The starting design is a 113-residue nanobody modelled against the helices and an adjoining loop of a MIF4G domain-containing protein from rosids.

Target sequence: MSRLAEEKYNRLTSHLIRSCVTPDILKRVTTLIVEKAVLEPTSCPMYAQLCYDIHNKLPKLPPKTMVSGEITFKKVLLNTMQKVFEGTYELSEEIRKMNAPDQKEERIDKERLLKLRNLGNLRFVGELFLKQMIPEKIVHHIVQELLGADKKMCPPDDDLEALSLSQDYRQQA

Starting design: EVQLVESGGGVVQPGGSLRLSCVASRIRFRSFQLAWYRQTPGNQRDWLATIYLVGDKEYADSVKGRFTVSRDNAKNTVYLQMNSLRPEDTALYYCRDEPHDYWGQGTLVTVSS

Predicted complex (target, then binder):
């Protein structure tokens, strides 16, 4: 049993919490966490645990003014995740327009990137669901958007892997 | 670009009710978070209520129990049902798409005898 790995994790978490003193810093930190969780499959469970711990340990940030409600990590996380999904859809739209013969290799590269991002997005959502950070209804909606939006534009291999990953997380729930 | 249009404002007596609507157009994805705010002259906008894509809701203490937010995803519309209105509820009411930071132009609610 490695107490050293746990101690390093706890120091990271404490540092991030102390650093998130303003809404702007919280947004930047959350964006970094989501981007790494999506791009680093083996680290995705750790980033989901980090989100859970920040959610439970970060005090509510005061609004800059009376103009907004309390700013919480969960609100920022959900908004950030929507932006990530929109960016993945933008990539799929770009690929759909790449029909010239001289774009074949570029298209193949971008299709692989799209697959990586779609699976990473779904994996991160699944990990957050397992930590009860998001309710099942949100998971269902995100799965439908990823599979439905990409079904017309993505290779069948992406759909099969996304479906299998979704089924795995539903079984674990 | 997303466009938000509020409607349903007007003049009402104290104790009355109004239902505001906010219609989103030119959207590619439904917002995960839509919110209502209000503003009086010379003051900053105050948050009132938030509704999430799957129907979860949050309210400011000042309106809890009197205001109800709802959404119709098929119509891309969010509603604010305002009951038991008071003169201090007089304000310009805005909806906001929280992830994209889009605001509508507002609809005026006046509560006076």
């Amino acid at each position: 049993m490695s107490r050293l790995a746990e101690e390093k994790y706890n120091r990271l978490t404490s540092h991030l919490i102390r650093s998130c003193v303003t809404p702007d810093i919280l947004k930047r930190v959350t964006t970094l966490i989501v981007e790494k969780a999506v791009l680093e499959p083996t680290s995705c469970p750790m980033y989901a645990q980090l989100c859970y711990d920040i959610h439970n340990k970060l005090p509510k940030l005061p609004p800059k003014t009376m103009v907004s409600g309390e700013i919480t990590f969960k609100k920022v996380l959900l908004n950030t995740m929507q932006k990530v999904f929109e960016g993945t859809y933008e990539l799929s739209e770009e690929i759909r327009k790449m029909n010239a013969p001289d774009q074949k290799e570029e298209r193949i590269d971008k299709e692989r990137l799209l697959k990586l991002r779609n699976l990473g997005n779904l994996r991160f959502v699944g990990e957050l669901f397992l930590k009860q950070m998001i309710p099942e209804k949100i998971v269902h909606h995100i799965v439908q958007e990823l599979l439905g939006a990409d079904k017309k534009m993505c290779p069948p291999d992406d759909d099969l892997e996304a479906l299998s990953l979704s089924q795995d997380y539903r079984q674990q729930a | 670009e997303v466009q938000l249009v509020e409607s349903g404002g007007g003049v009402v007596q104290p104790g009355g009710s109004l239902r505001l609507s906010c219609v989103a157009s030119r959207i590619r994805f439904r917002s995960f978070q839509l919110a209502w705010y209000r503003q009086t002259p010379g003051n900053q906008r105050d948050w009132l209520a938030t509704i999430y894509l799957v129907g979860d809701k949050e309210y400011a203490d000042s309106v809890k129990g009197r205001f109800t937010v709802s959404r119709d995803n098929a119509k891309n519309t969010v509603y604010l049902q305002m009951n038991s209105l008071r003169p201090e509820d007089t304000a310009l009411y805005y909806c906001r798409d929280e992830p994209h930071d889009y605001w509508g132009q507002g609809t005026l609610v006046t509560v006076s005898s």

All structures and binding effects here are computed, and none is measured. Numbering runs sequentially along each chain and follows no antibody scheme.

In the binder's CDR1, R28 and F29 rest on target Y89, F32 lies against target Q82, F85 and I142, and Q33 hydrogen-bonds to target N79. In CDR2, L53 meets target H141, V54 meets target K137 and I138, and E58 forms a salt bridge with target K75. CDR3 sets P99 against target N79 and Q82 and H100 against target E86, while the framework touches the target loop around S68. Each design mutates the best so far, called the incumbent, and is compared with it.

The predicted result of R30K+F32L+E58R is essentially unaffected binding, so the starting design stays. In CDR1, K30 and L32 keep their backbone hydrogen bonds to target Q82, but the smaller leucine loses target F85 and I142. R58 gives up the salt bridge to target K75. Binder E98 pairs with that lysine instead, and binder R45 gains backbone bonds to the target loop, which may offset the losses.

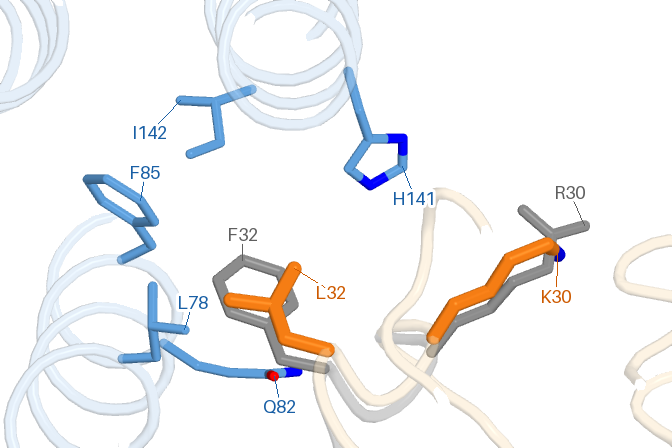
F32L and R30K near target Q82, F85 and I142, with old side chains gray, new ones orange and target residues blue. These views use one predicted model apiece and draw its polar contacts as dashes; the description keeps to bonds found in a majority of the models.

Under R28Q+F29N+E58W, predicted affinity drops sharply. The mutations replace both CDR1 side chains that rest on target Y89 and remove the acid paired with target K75. No reliable pose emerges, so the new contacts are unknown and no single mutation can be blamed.

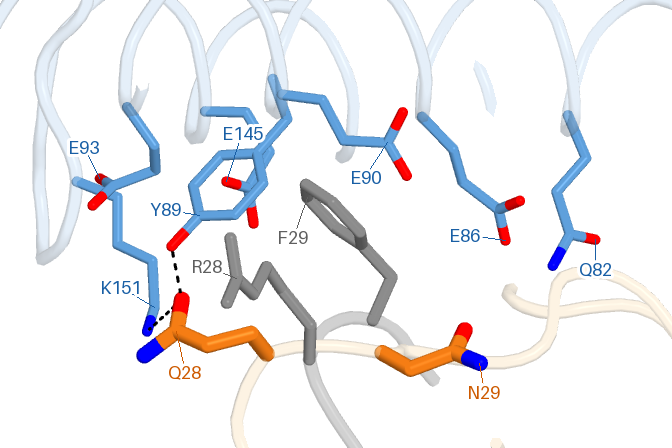
F29N and R28Q with target E86, Y89 and E90.

The R28S+R30N+L53N design has lower computed affinity than the incumbent. Short polar residues may fail to cover target Y89 and H141 as R28 and L53 do, and two positive charges disappear near an acidic surface. This remains inference, as the binder cannot be placed with confidence.

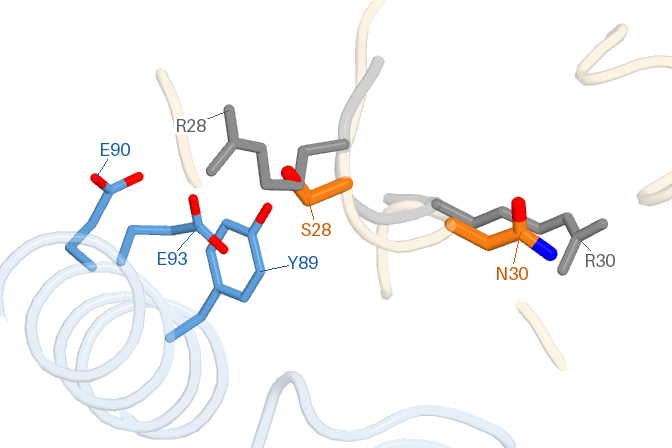
R28S and R30N with target Y89, E90 and E93.

P99F registers a large fall in predicted affinity. The CDR3 proline fits against target N79 and Q82, whereas the phenylalanine design has no dependable pose. The larger ring may crowd the target helix, or the loop may need proline's rigidity.

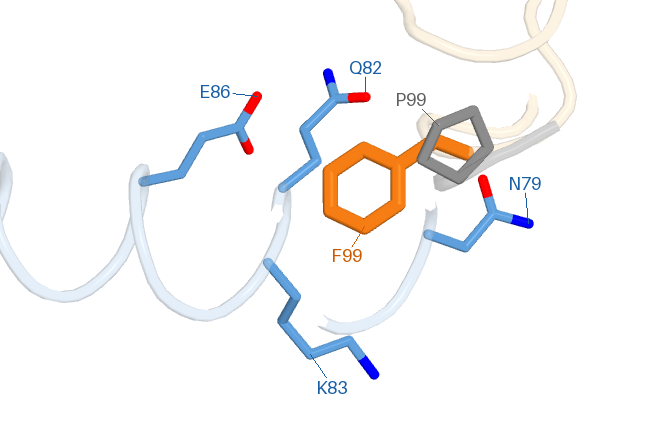
P99F beside target N79, Q82, K83 and E86.

Following R28K+F32W, the binder is expected to bind much more tightly, and this design becomes the incumbent. K28 stays on target Y89 and adds a salt bridge to target E90. W32 retains the phenylalanine's contacts and also reaches target M81. Both charge pairing and fuller hydrophobic coverage are plausible contributors.

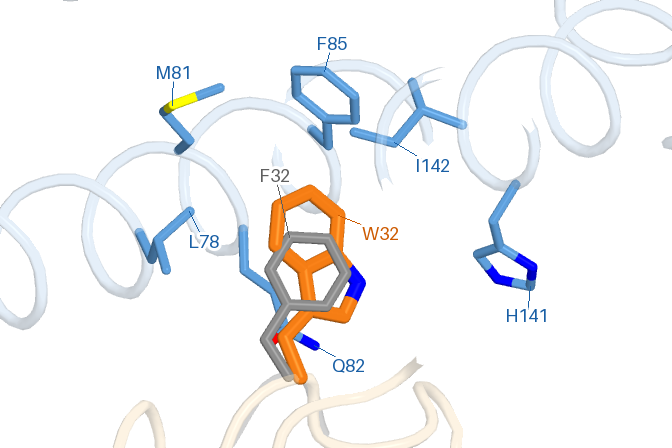
F32W among target M81, Q82, F85 and I142.

For L53H, the prediction is much poorer binding. The CDR2 histidine still lies against target H141 and even adds a hydrogen bond to it, so the contacts do not explain the loss. One possibility is that removing water from a polar ring costs more than the bond returns.

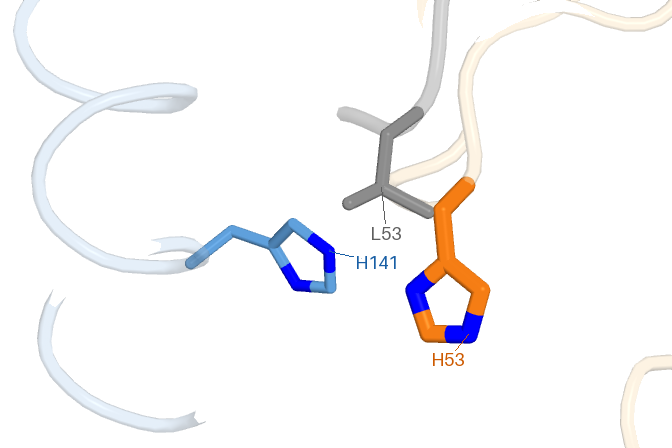
L53H next to target H141.

With K28R+Q33L+P99E, modelled affinity moves steeply downward. In the incumbent, K28 pairs with target E90, Q33 hydrogen-bonds to target N79 and the K75 backbone, and P99 sits on target N79 and Q82. The new pose is uncertain. Losing the proline is a reasonable suspect given P99F, but its effect is not isolated here.

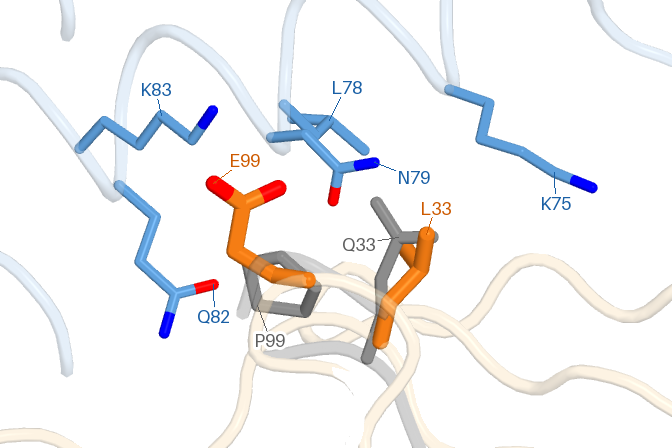
P99E and Q33L with target K75, N79 and Q82.

The S31D design's predicted affinity is far below the incumbent's. The CDR1 serine only grazes target Q82, and the aspartate only grazes target H141. Elsewhere, binder F29 gains target E145 while binder H100 loses its packing against target E86. An added negative charge may unsettle the fit near these acids, though the direct contacts explain little.

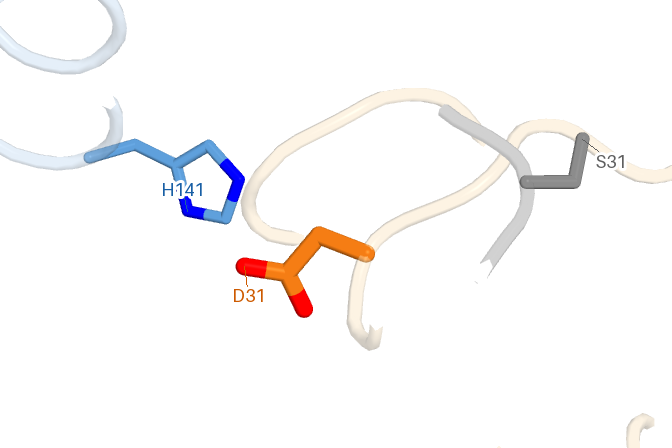
S31D near target H141, with the old binder laid onto the new pose.

W32L brings a large decline in computed affinity. Leucine keeps the backbone bond to target Q82 and touches target H141, but leaves M81, F85 and I142, and binder Y52 loses target L78. This hydrophobic patch appears to favor an aromatic ring. The earlier, neutral F32L design had a different parent and other mutations that may have masked a cost.

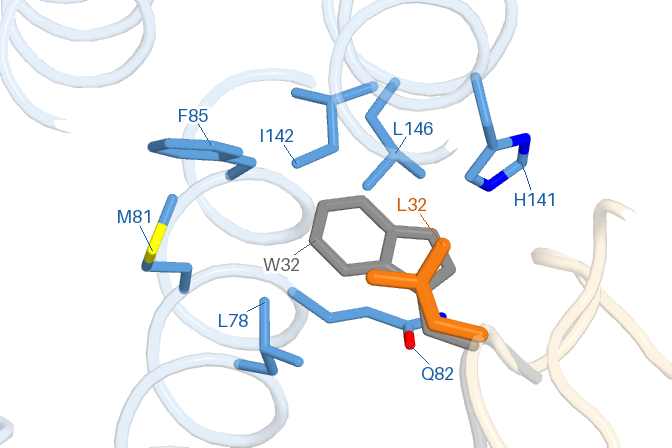
W32L among target M81, Q82, F85, H141 and I142.

After F29L+S31V+T50A, the binder is predicted to bind less tightly. L29 trades target Y89 for F85, V31 remains marginal at target Q82, and A50 loses a faint contact with target K75. Binder K28 adds packing against target E90, while H100 loses it against target E86. The missing aromatic ring at position 29 may matter, but the causes cannot be separated.

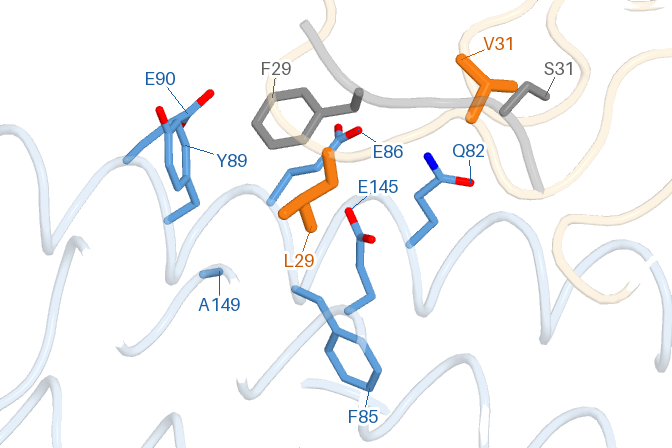
F29L and S31V with target Q82, F85, E86 and Y89.

The computed result of L53V+E58K is poorer binding. V53 still touches target H141, but K58 loses the salt bridge to target K75, and new contacts with target L78 and S68 do not rescue the design. Charge reversal may contribute. E58R was tolerated earlier, though in a design where binder E98 took over the pairing.

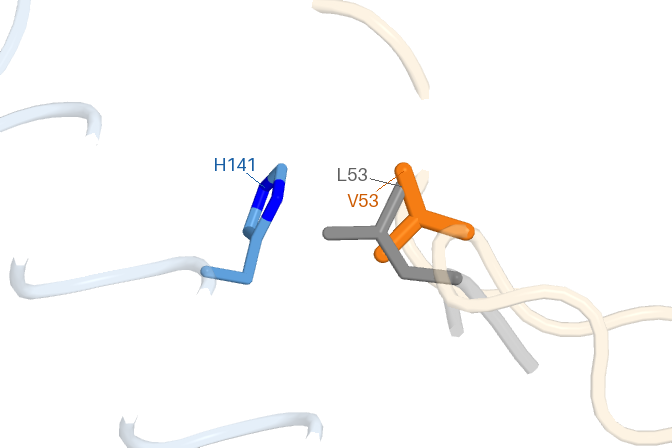
L53V next to target H141.

Under V54G, predicted affinity rises, and the mutation is carried forward. The CDR2 valine lies against target K137 and I138, whereas glycine merely brushes K137 and H141. Binder Q33 gains packing against target K75. The reduced local contact does not explain the gain, although glycine may let the loop settle more comfortably.

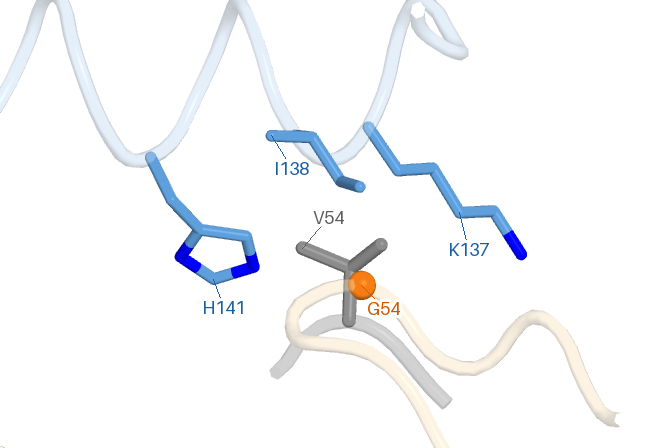
V54G near target K137, I138 and H141.

The L53W+P99Q+H100Q design has far lower modelled affinity than the incumbent. It puts a bulky ring where leucine meets target H141 and replaces the CDR3 pair that engages target N79, Q82 and E86. No trustworthy pose results, as with the earlier designs that replace P99.

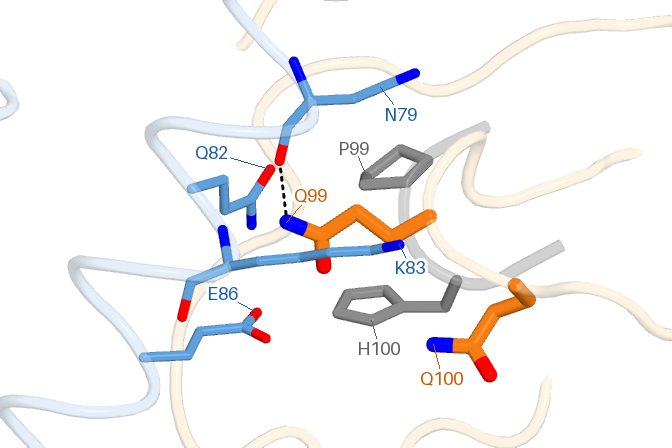
P99Q and H100Q with target N79, Q82, K83 and E86.

F29Y+Y52I+P99H registers a fall in predicted affinity. Y29 adds a hydrogen bond to target E90, I52 keeps target L78 and adds P135, and H99 bonds to target E86 and the N79 backbone. Among other shifts, binder Q33 loses packing against target K75, and R45 loses a backbone bond to target S68. The contacts give no clear explanation, but the added bonds may not repay the loss of proline.

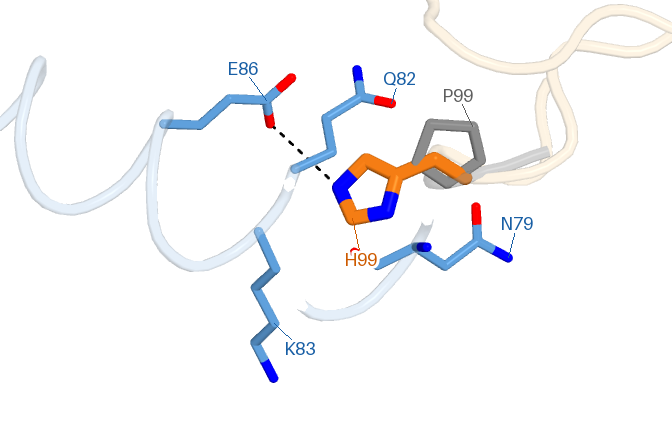
P99H beside target N79, Q82, K83 and E86.

Following Q33L+G54Q, the binder is expected to bind about as tightly as the incumbent, which stays. L33 exchanges glutamine's hydrogen bonds for nonpolar contact with target K75 and L78, while Q54 restores contact with target K137 and I138. Position 33 seems to tolerate a hydrophobic residue, although opposing effects could be cancelling.

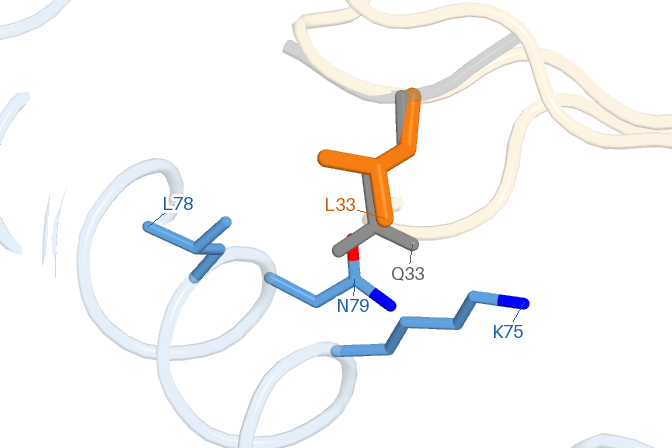
Q33L with target K75, L78 and N79.

For W32F+Q33I+D101E, the prediction is improved binding, making this the incumbent. F32 keeps the tryptophan's contacts, including target M81, and I33 gives up hydrogen bonds to lie against target K75 and L78. In CDR3, the longer E101 forms a salt bridge with target K27, where aspartate had no stable partner. Binder F29 also shifts from target Y89 to E145, L146 and A149. The gain belongs to the combination.

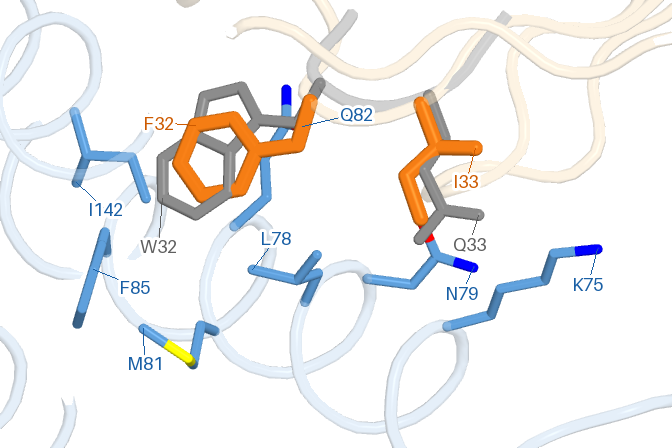
W32F and Q33I among target K75, L78, M81, F85 and I142.

With D56S+K57T, computed affinity hardly moves, and neither mutation is kept. Binder D56 only skims target P135, and K57, S56 and T57 make no lasting target contact. Although binder K28 gains contact with target E86, this stretch of CDR2 appears peripheral.

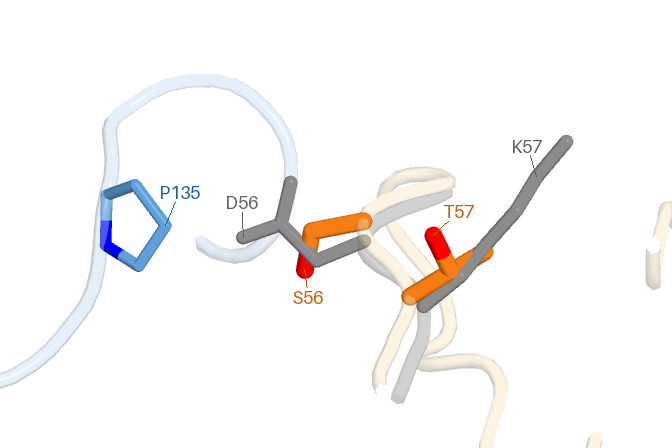
D56S and K57T near target P135.

The K28R+R30P+F32W design's predicted affinity is about the same as that of the incumbent, which is retained. R28 hydrogen-bonds to target Y89 and switches its salt bridge from target E90 to E145. P30 surrenders arginine's bonds to E145 and meets target Q82 and H141. W32 gains target L78 and I138 but loses F85, and binder F29 returns from target L146 and A149 to Y89. These exchanges seem to balance.

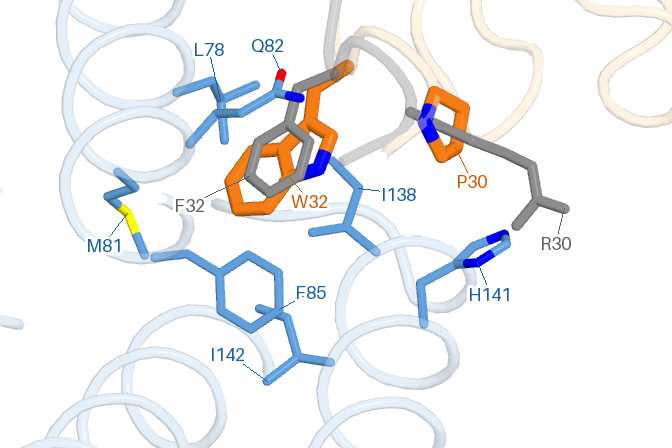
F32W and R30P with target L78, Q82, F85, I138 and H141.

The best design overall is R28K+Q33I+V54G+D101E, with position 32 back at its original phenylalanine. It is predicted to bind far better than the start, through a confidently modelled interface.

Final design: EVQLVESGGGVVQPGGSLRLSCVASRIKFRSFILAWYRQTPGNQRDWLATIYLGGDKEYADSVKGRFTVSRDNAKNTVYLQMNSLRPEDTALYYCRDEPHEYWGQGTLVTVSS

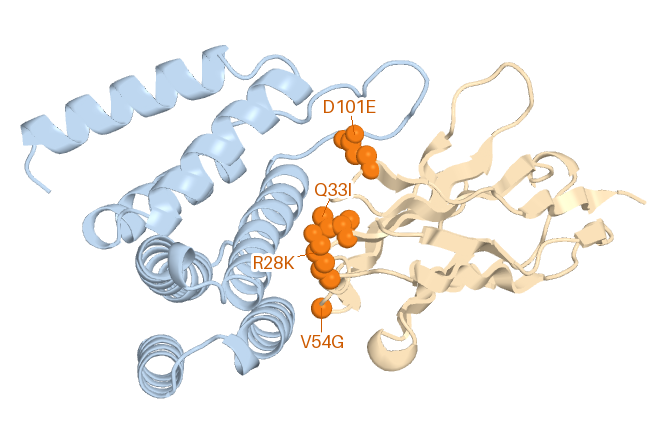
The final complex, with the target pale blue, the binder pale orange and side chains that differ from the start as orange spheres.

Against this target, the predictions favor an aromatic residue, phenylalanine or tryptophan, at binder position 32, covering target M81, F85 and I142 while its backbone bonds to Q82. Around it they favor phenylalanine at 29, leucine at 53 against target H141, and proline at 99 against target N79 and Q82. An aliphatic residue at 33 suits target K75 and L78, and glycine is preferred to valine at 54.

The favored design also matches charges, pairing binder K28 with target E90, R30 with target E145, E58 with target K75 and E101 with target K27, though no pair is tested alone. Binder H100 bonds to target E86, and the framework holds the target loop from M66 to G69. The predictions argue against leucine at binder position 32, aspartate at 31, histidine at 53 and replacing P99, and they caution that an extra hydrogen bond need not mean tighter binding.